Q: What is the target?

A: The high-potential iron-sulfur protein from Chromatiaceae, a small electron carrier. The binder is a nanobody.

Q: Here are the sequences, each numbered sequentially along its chain, with no antibody numbering scheme.

Target: VPANAVTESDPAAVALKYHRDAASSERVAAARPGLPPEEQHCENCQFMNPDSAAADWKGCQLFPGKLINLSGWCASWTLRAG

Starting nanobody: EVQLVESGGGQVETGGSLRLSCQASGSIEDLLLVAWFRQRPGKEREFVATIITFNGGTTYGSSVKGRFTISRDNAKSTVYLQMNSLKPEDTAVYYCYAAYEKGNSWGQGTQVTVSS

Predicted structure:
Amino acid sequence: VPANAVTESDPAAVALKYHRDAASSERVAAARPGLPPEEQHCENCQFMNPDSAAADWKGCQLFPGKLINLSGWCASWTLRAG
Amino acid sequence: EVQLVESGGGQVETGGSLRLSCQASGSIEDLLLVAWFRQRPGKEREFVATIITFNGGTTYGSSVKGRFTISRDNAKSTVYLQMNSLKPEDTAVYYCYAAYEKGNSWGQGTQVTVSS
Repeated sequence: VPANAVTESDPAAVALKYHRDAASSERVAAARPGLPPEEQHCENCQFMNPDSAAADWKGCQLFPGKLINLSGWCASWTLRAG
Repeated sequence: EVQLVESGGGQVETGGSLRLSCQASGSIEDLLLVAWFRQRPGKEREFVATIITFNGGTTYGSSVKGRFTISRDNAKSTVYLQMNSLKPEDTAVYYCYAAYEKGNSWGQGTQVTVSS
């Protein structure tokens, strides 16, 4: 786990309901549009920035200077246009 | 450093309404999100609601969804929490929180007391 990974107890992470493992998240109850909930991950989110060398840990517009896990999810998940 | 000042707390009967305000020292548009948290007696601080500043998207805690509404007025640098259908369980100190690129800030808290 990178030193600058988002901590799930961080108030910003709590506010966005971020989890490193989307299976632990509220994505089913949230039912955000664009994909079935079980397919929603940071990897296909509009806010993910693929500008880190780490394979599973990338930047996110909503967590400046920190990394989210590509298998994660948060309540602002938005299907990446493509 | 962004300063946050909450107001609007007070005492209200069950079923009543209150509106909390959180005034930021700078433009709301310079923040990434503004959120409300609360701390009930004997409990840890818990999430209530958040608004994402660049698109206005909102998220609510399950216990308040449908009763509380977060909103903003960019011209007044203020975020609001409209609390309707209040219950004794909503009695808490409500804290405003903001996250931004250079850090984060908490307000001092405002007491909400819902009597039965």

Where is the site?

A: It centers on the target's helical P11, A12, V14, A15 and L16, with neighboring loop residues including K17, F47 and P64. All structures and binding effects here are computed estimates that only experiments could confirm. Each step is compared with the incumbent, the best design so far, and every replacement is in the nanobody.

Q: Is L32I, in CDR1, an upgrade?

A: Yes, a predicted upgrade. L32 rests against the target's P64, and isoleucine keeps that contact while also reaching the target's L62. Branching nearer the backbone probably fits this nonpolar patch better. L32I enters the incumbent.

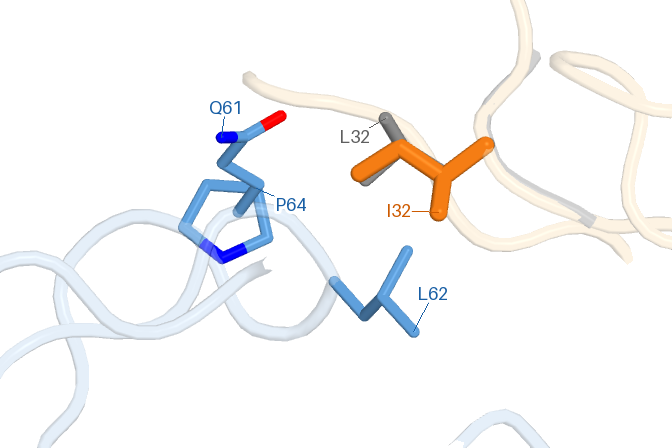
L32I beside the target's Q61, L62 and P64, with the old side chain gray, the new one orange and target residues blue. Throughout, dashed lines are the polar contacts of just the one model drawn; the description keeps to bonds found in a majority of the models.

Q: Indicate whether E101N, in CDR3, raises, lowers or preserves binding.

A: It preserves predicted binding. E101 lies against the target's P64, which the shorter, neutral asparagine only grazes. Elsewhere, the binder's T59 trades a hydrogen bond to the target's A15 backbone for contact with K17. The incumbent keeps E101.

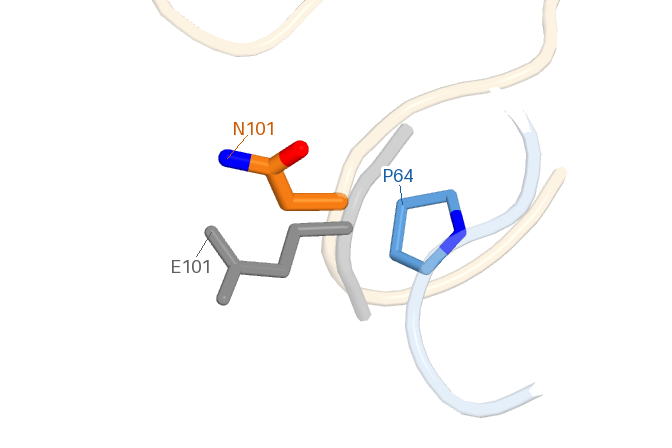
E101N beside the target's P64.

Q: What's the binding verdict on I32W/F54W/A99V, spanning all three CDRs?

A: Unfavorable: much weaker predicted binding, with no reliable placement on the target. In the incumbent, I32 meets the target's L62 and P64, F54 meets its F47, and A99 just brushes A12. Every replacement adds bulk, so crowding is plausible, but none can be singled out.

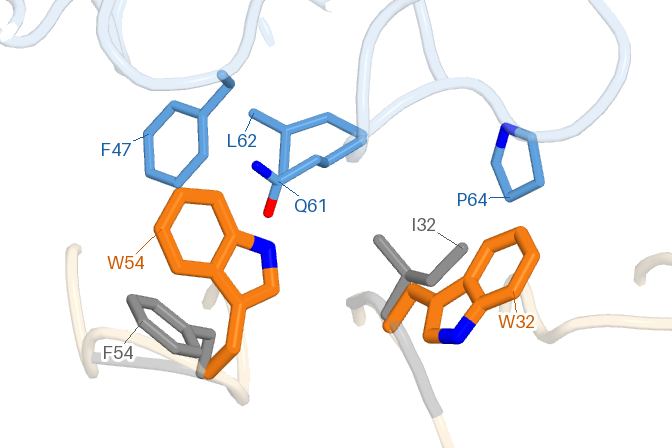
I32W and F54W, overlaid on the earlier pose, near the target's F47, Q61, L62 and P64.

Q: Is the L33P/T50F/Y97W variant, again spanning the CDRs, a stronger binder?

A: No, it is predicted to be far weaker, and its position is uncertain. All three original residues face the target's helix: L33 at A12 and L16, T50 at A15, and Y97 at P11 and A12. Proline restricts the backbone and the other replacements need more room, so any of them could spoil the fit.

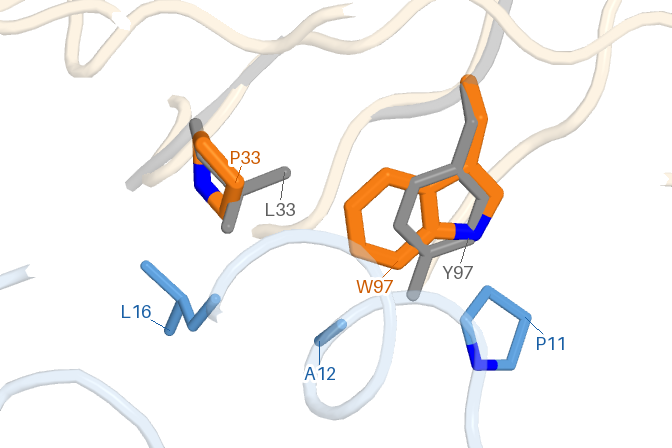
Y97W and L33P, overlaid on the earlier pose, near the target's P11, A12 and L16.

Q: Is L33F/I52L/G57D, in CDR1 and CDR2, something I'd regret ordering?

A: No, predicted binding improves. F33 keeps leucine's contacts with the target's A12 and L16 and adds A15, as suits a broad ring lying over small alanines. Position 52 shifts from the target's L16 to S76. G57 has no stable partner, whereas D57 forms a salt bridge with the target's R32.

The binder's T50 also takes over from T59 in hydrogen bonding to the target's A15 backbone. The ring and the charge pair are both plausible contributors, but their effects are not separated. All three replacements carry forward.

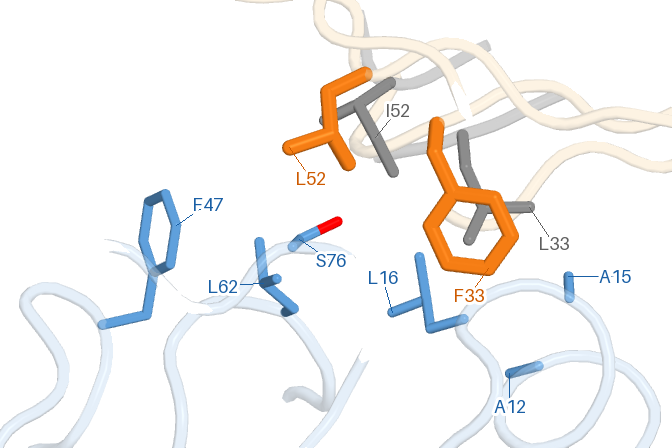
L33F and I52L among the target's A12, A15, L16, F47, L62 and S76.

Q: Is D57F/Y100P, in CDR2 and CDR3, an upgrade?

A: No, a large predicted downgrade. F57 touches the target's R32 and S76 but cannot form aspartate's salt bridge. Y100 only skims the target's P64, and P100 has no lasting contact. The lost charge pair may be responsible, or proline may distort CDR3.

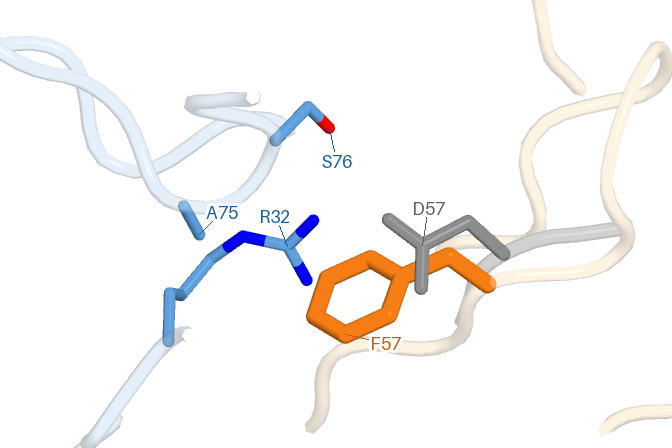
D57F near the target's R32, A75 and S76.

Q: Does I32L/Y97R, in CDR1 and CDR3, raise, lower or preserve binding?

A: It sharply lowers predicted binding, leaving no dependable pose. I32L undoes the earlier gain beside the target's L62 and P64, while Y97R puts a charge where a ring covers the target's nonpolar P11 and A12. Since the starting design accommodates L32, arginine is the stronger suspect, though it is not tested alone.

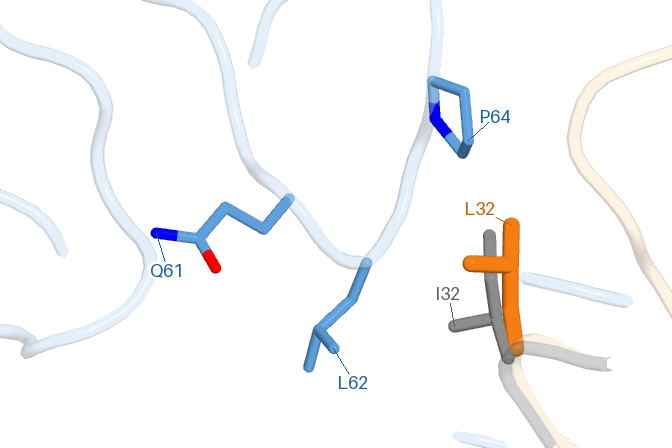
I32L, overlaid on the earlier pose, near the target's Q61, L62 and P64.

Q: What's the verdict on F33Y/T50S/E101D, one in each CDR?

A: Unfavorable: far weaker binding is expected. F33 covers the target's A12, A15 and L16, but Y33 only grazes L16 and L62. S50 loses threonine's hydrogen bond to the target's A15 backbone, and D101 loses a faint touch on P64. The binder's Y97 also slips off A12. Tyrosine's hydroxyl may be hard to bury against the helix, but the other replacements could share the blame.

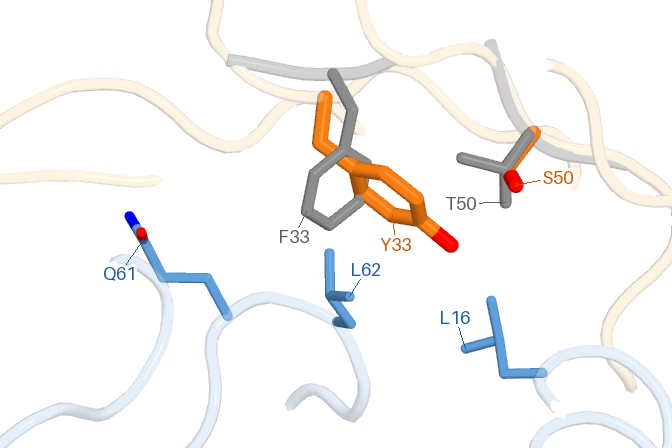
F33Y and T50S near the target's L16, Q61 and L62, with the old binder overlaid on the new pose.

Q: Is F33A/F54W/T59I, in CDR1 and CDR2, a stronger binder?

A: No, it is modelled as much weaker, without a trustworthy placement. Alanine removes the ring over the target's helix, tryptophan enlarges the side chain at the target's F47, and isoleucine removes the hydroxyl of T59, which sits by the target's K17 and A75. Any of these could matter.

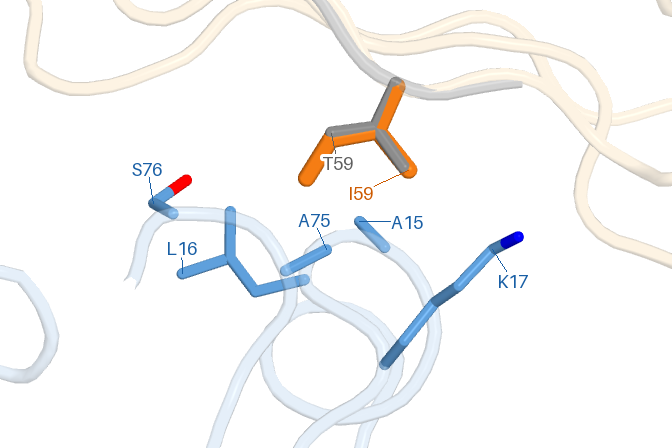
T59I, overlaid on the earlier pose, near the target's A15, L16, K17, A75 and S76.

Q: Would I regret ordering F54V/Y97H, in CDR2 and CDR3?

A: Probably; predicted binding gets much worse, and no clear pose emerges. Valine shrinks the binder's F54, which meets the target's F47. Histidine offers the target's P11 and A12 a smaller, more polar ring than tyrosine. Both plausibly sacrifice nonpolar contact, in unknown shares.

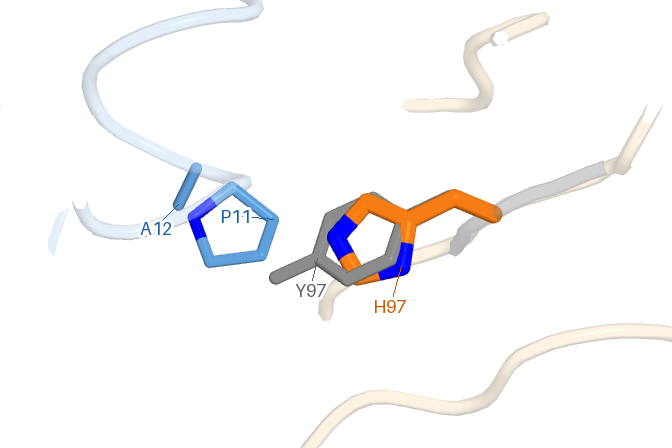
Y97H, overlaid on the earlier pose, near the target's P11 and A12.

Q: Is I32M/L52K, in CDR1 and CDR2, an upgrade?

A: No, a steep predicted downgrade, with the binder's position unresolved. Flexible methionine replaces the branched side chain at the target's L62 and P64. Lysine replaces the leucine at the target's S76, adding positive charge near a site that already carries K17 and R32. Either could be costly.

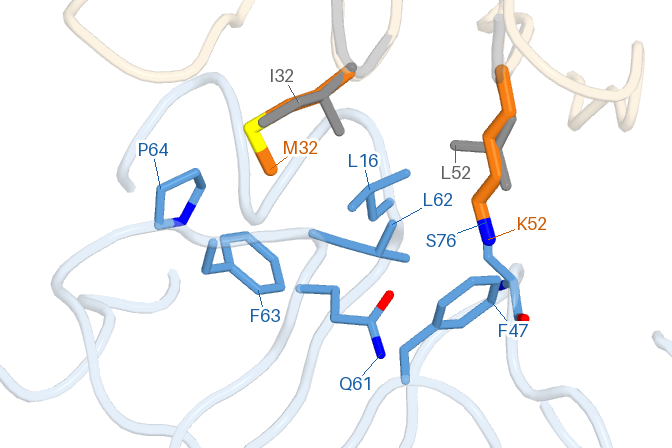
I32M and L52K, overlaid on the earlier pose, near the target's L16, F47, L62, P64 and S76.

Q: Indicate whether E29S/A99Y, in CDR1 and CDR3, raises, lowers or preserves binding.

A: It raises predicted binding. A99 has no steady partner in the incumbent, whereas Y99 reaches the target's A12 and F63, bridging helix and loop. The binder's Y97 gains a hydrogen bond to the A12 backbone, although its F37 loses the target's V14. Position 29 makes no stable contact before or after, so the ring is the likelier contributor, but it is not isolated. Both replacements join the incumbent.

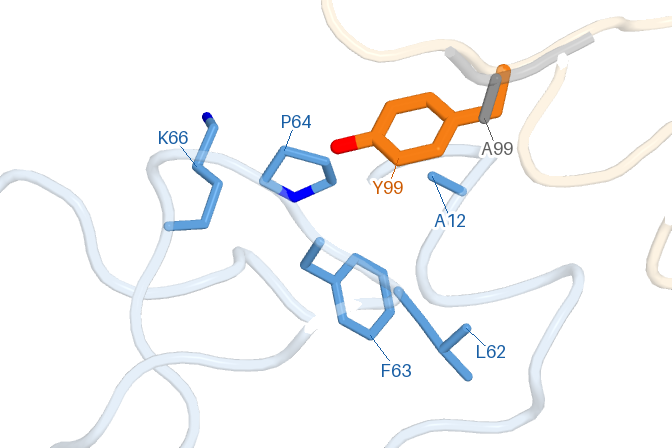
A99Y among the target's A12, L62, F63, P64 and K66.

Q: What's the binding verdict on T59D/Y99I, in CDR2 and CDR3?

A: Unfavorable: weaker predicted binding. D59 forms a salt bridge with the target's K17 but gives up threonine's contact with A75. I99 keeps the target's A12 and exchanges F63 for P64, while the binder's F33 loses A15. Reduced aromatic contact may outweigh the new charge pair; a salt bridge does not guarantee a gain.

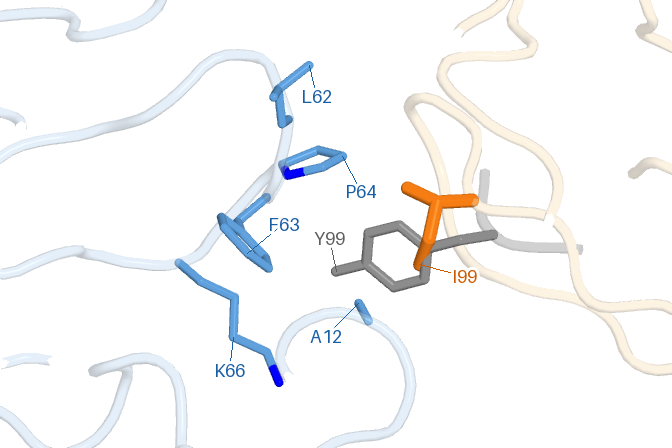
Y99I among the target's A12, L62, F63, P64 and K66.

Q: Is E101N a stronger binder on the present incumbent?

A: No, it is predicted to bind about as well. This time both side chains sit against the target's P64. Proline offers no charged partner, which may explain why removing the charge again matters little. E101 stays.

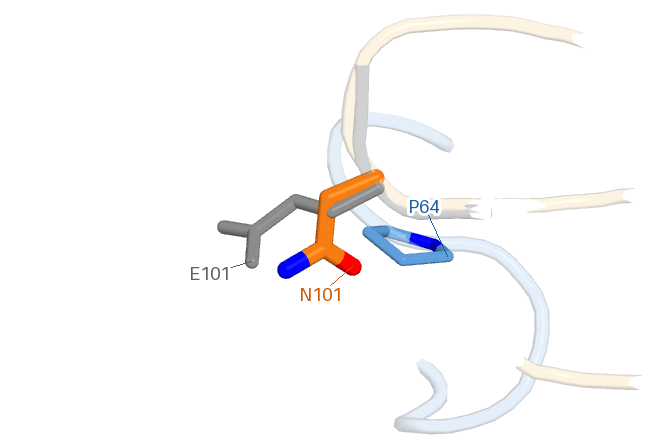
E101N next to the target's P64.

Q: Is Y97V, in CDR3, something I'd regret ordering?

A: Probably; predicted binding falls steeply. Valine loses tyrosine's contacts with the target's P11 and A12, including the backbone hydrogen bond. The binder's F33 also loses A15, and its Y99 loses F63. This lone replacement suggests that Y97 both grips the helix and helps seat the neighboring rings.

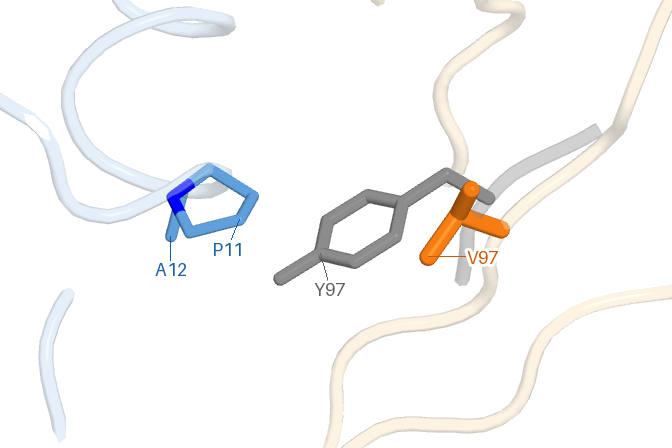
Y97V near the target's P11 and A12.

Q: Is F33V, in CDR1, an upgrade?

A: No, a large predicted downgrade. Valine retains the target's L16 but loses A12 and A15. New contacts from the binder's T50 to A15 and Y99 to P64 do not compensate. Being hydrophobic is apparently not enough: the side chain must also reach across the helix.

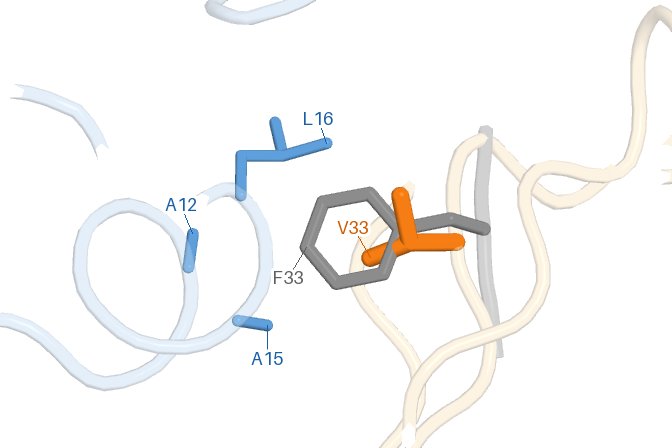
F33V near the target's A12, A15 and L16.

Q: Which design is best overall?

A: The one carrying E29S/L32I/L33F/I52L/G57D/A99Y. It is predicted to bind far better than the start, with a confidently modelled interface.

Final nanobody: EVQLVESGGGQVETGGSLRLSCQASGSISDLIFVAWFRQRPGKEREFVATILTFNGDTTYGSSVKGRFTISRDNAKSTVYLQMNSLKPEDTAVYYCYAYYEKGNSWGQGTQVTVSS

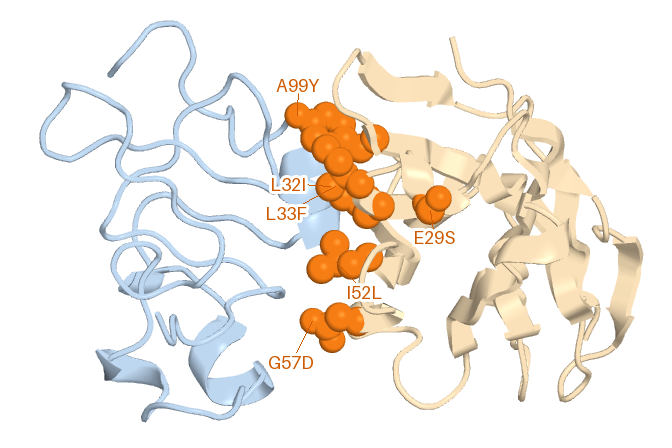
The final complex, with the target pale blue, the binder pale orange and side chains that differ from the start as orange spheres.

Q: What does this target want from a binder?

A: The predictions favor aromatic cover over its helix. The best evidence is for the binder's F33, across A12, A15 and L16, and Y97, on P11 and A12 with a backbone hydrogen bond. Framework residues F37, F47 and W106 complete that surface, though they are never varied.

Around it, they favor branched I32 at the target's L62 and P64. The best design also has Y99 toward the target's F63, F54 against its F47, T50 bonding to its A15 backbone, T59 beside its K17 and acidic D57 opposite its R32, although the evidence for these comes from combined replacements. Position 101 accepts glutamate or asparagine.

The predictions most clearly disfavor shrinking the binder's F33 or Y97 to valine. More tentatively, they argue against new tryptophans, prolines or positive charges at the positions tried, and against giving up the salt bridge to the target's R32.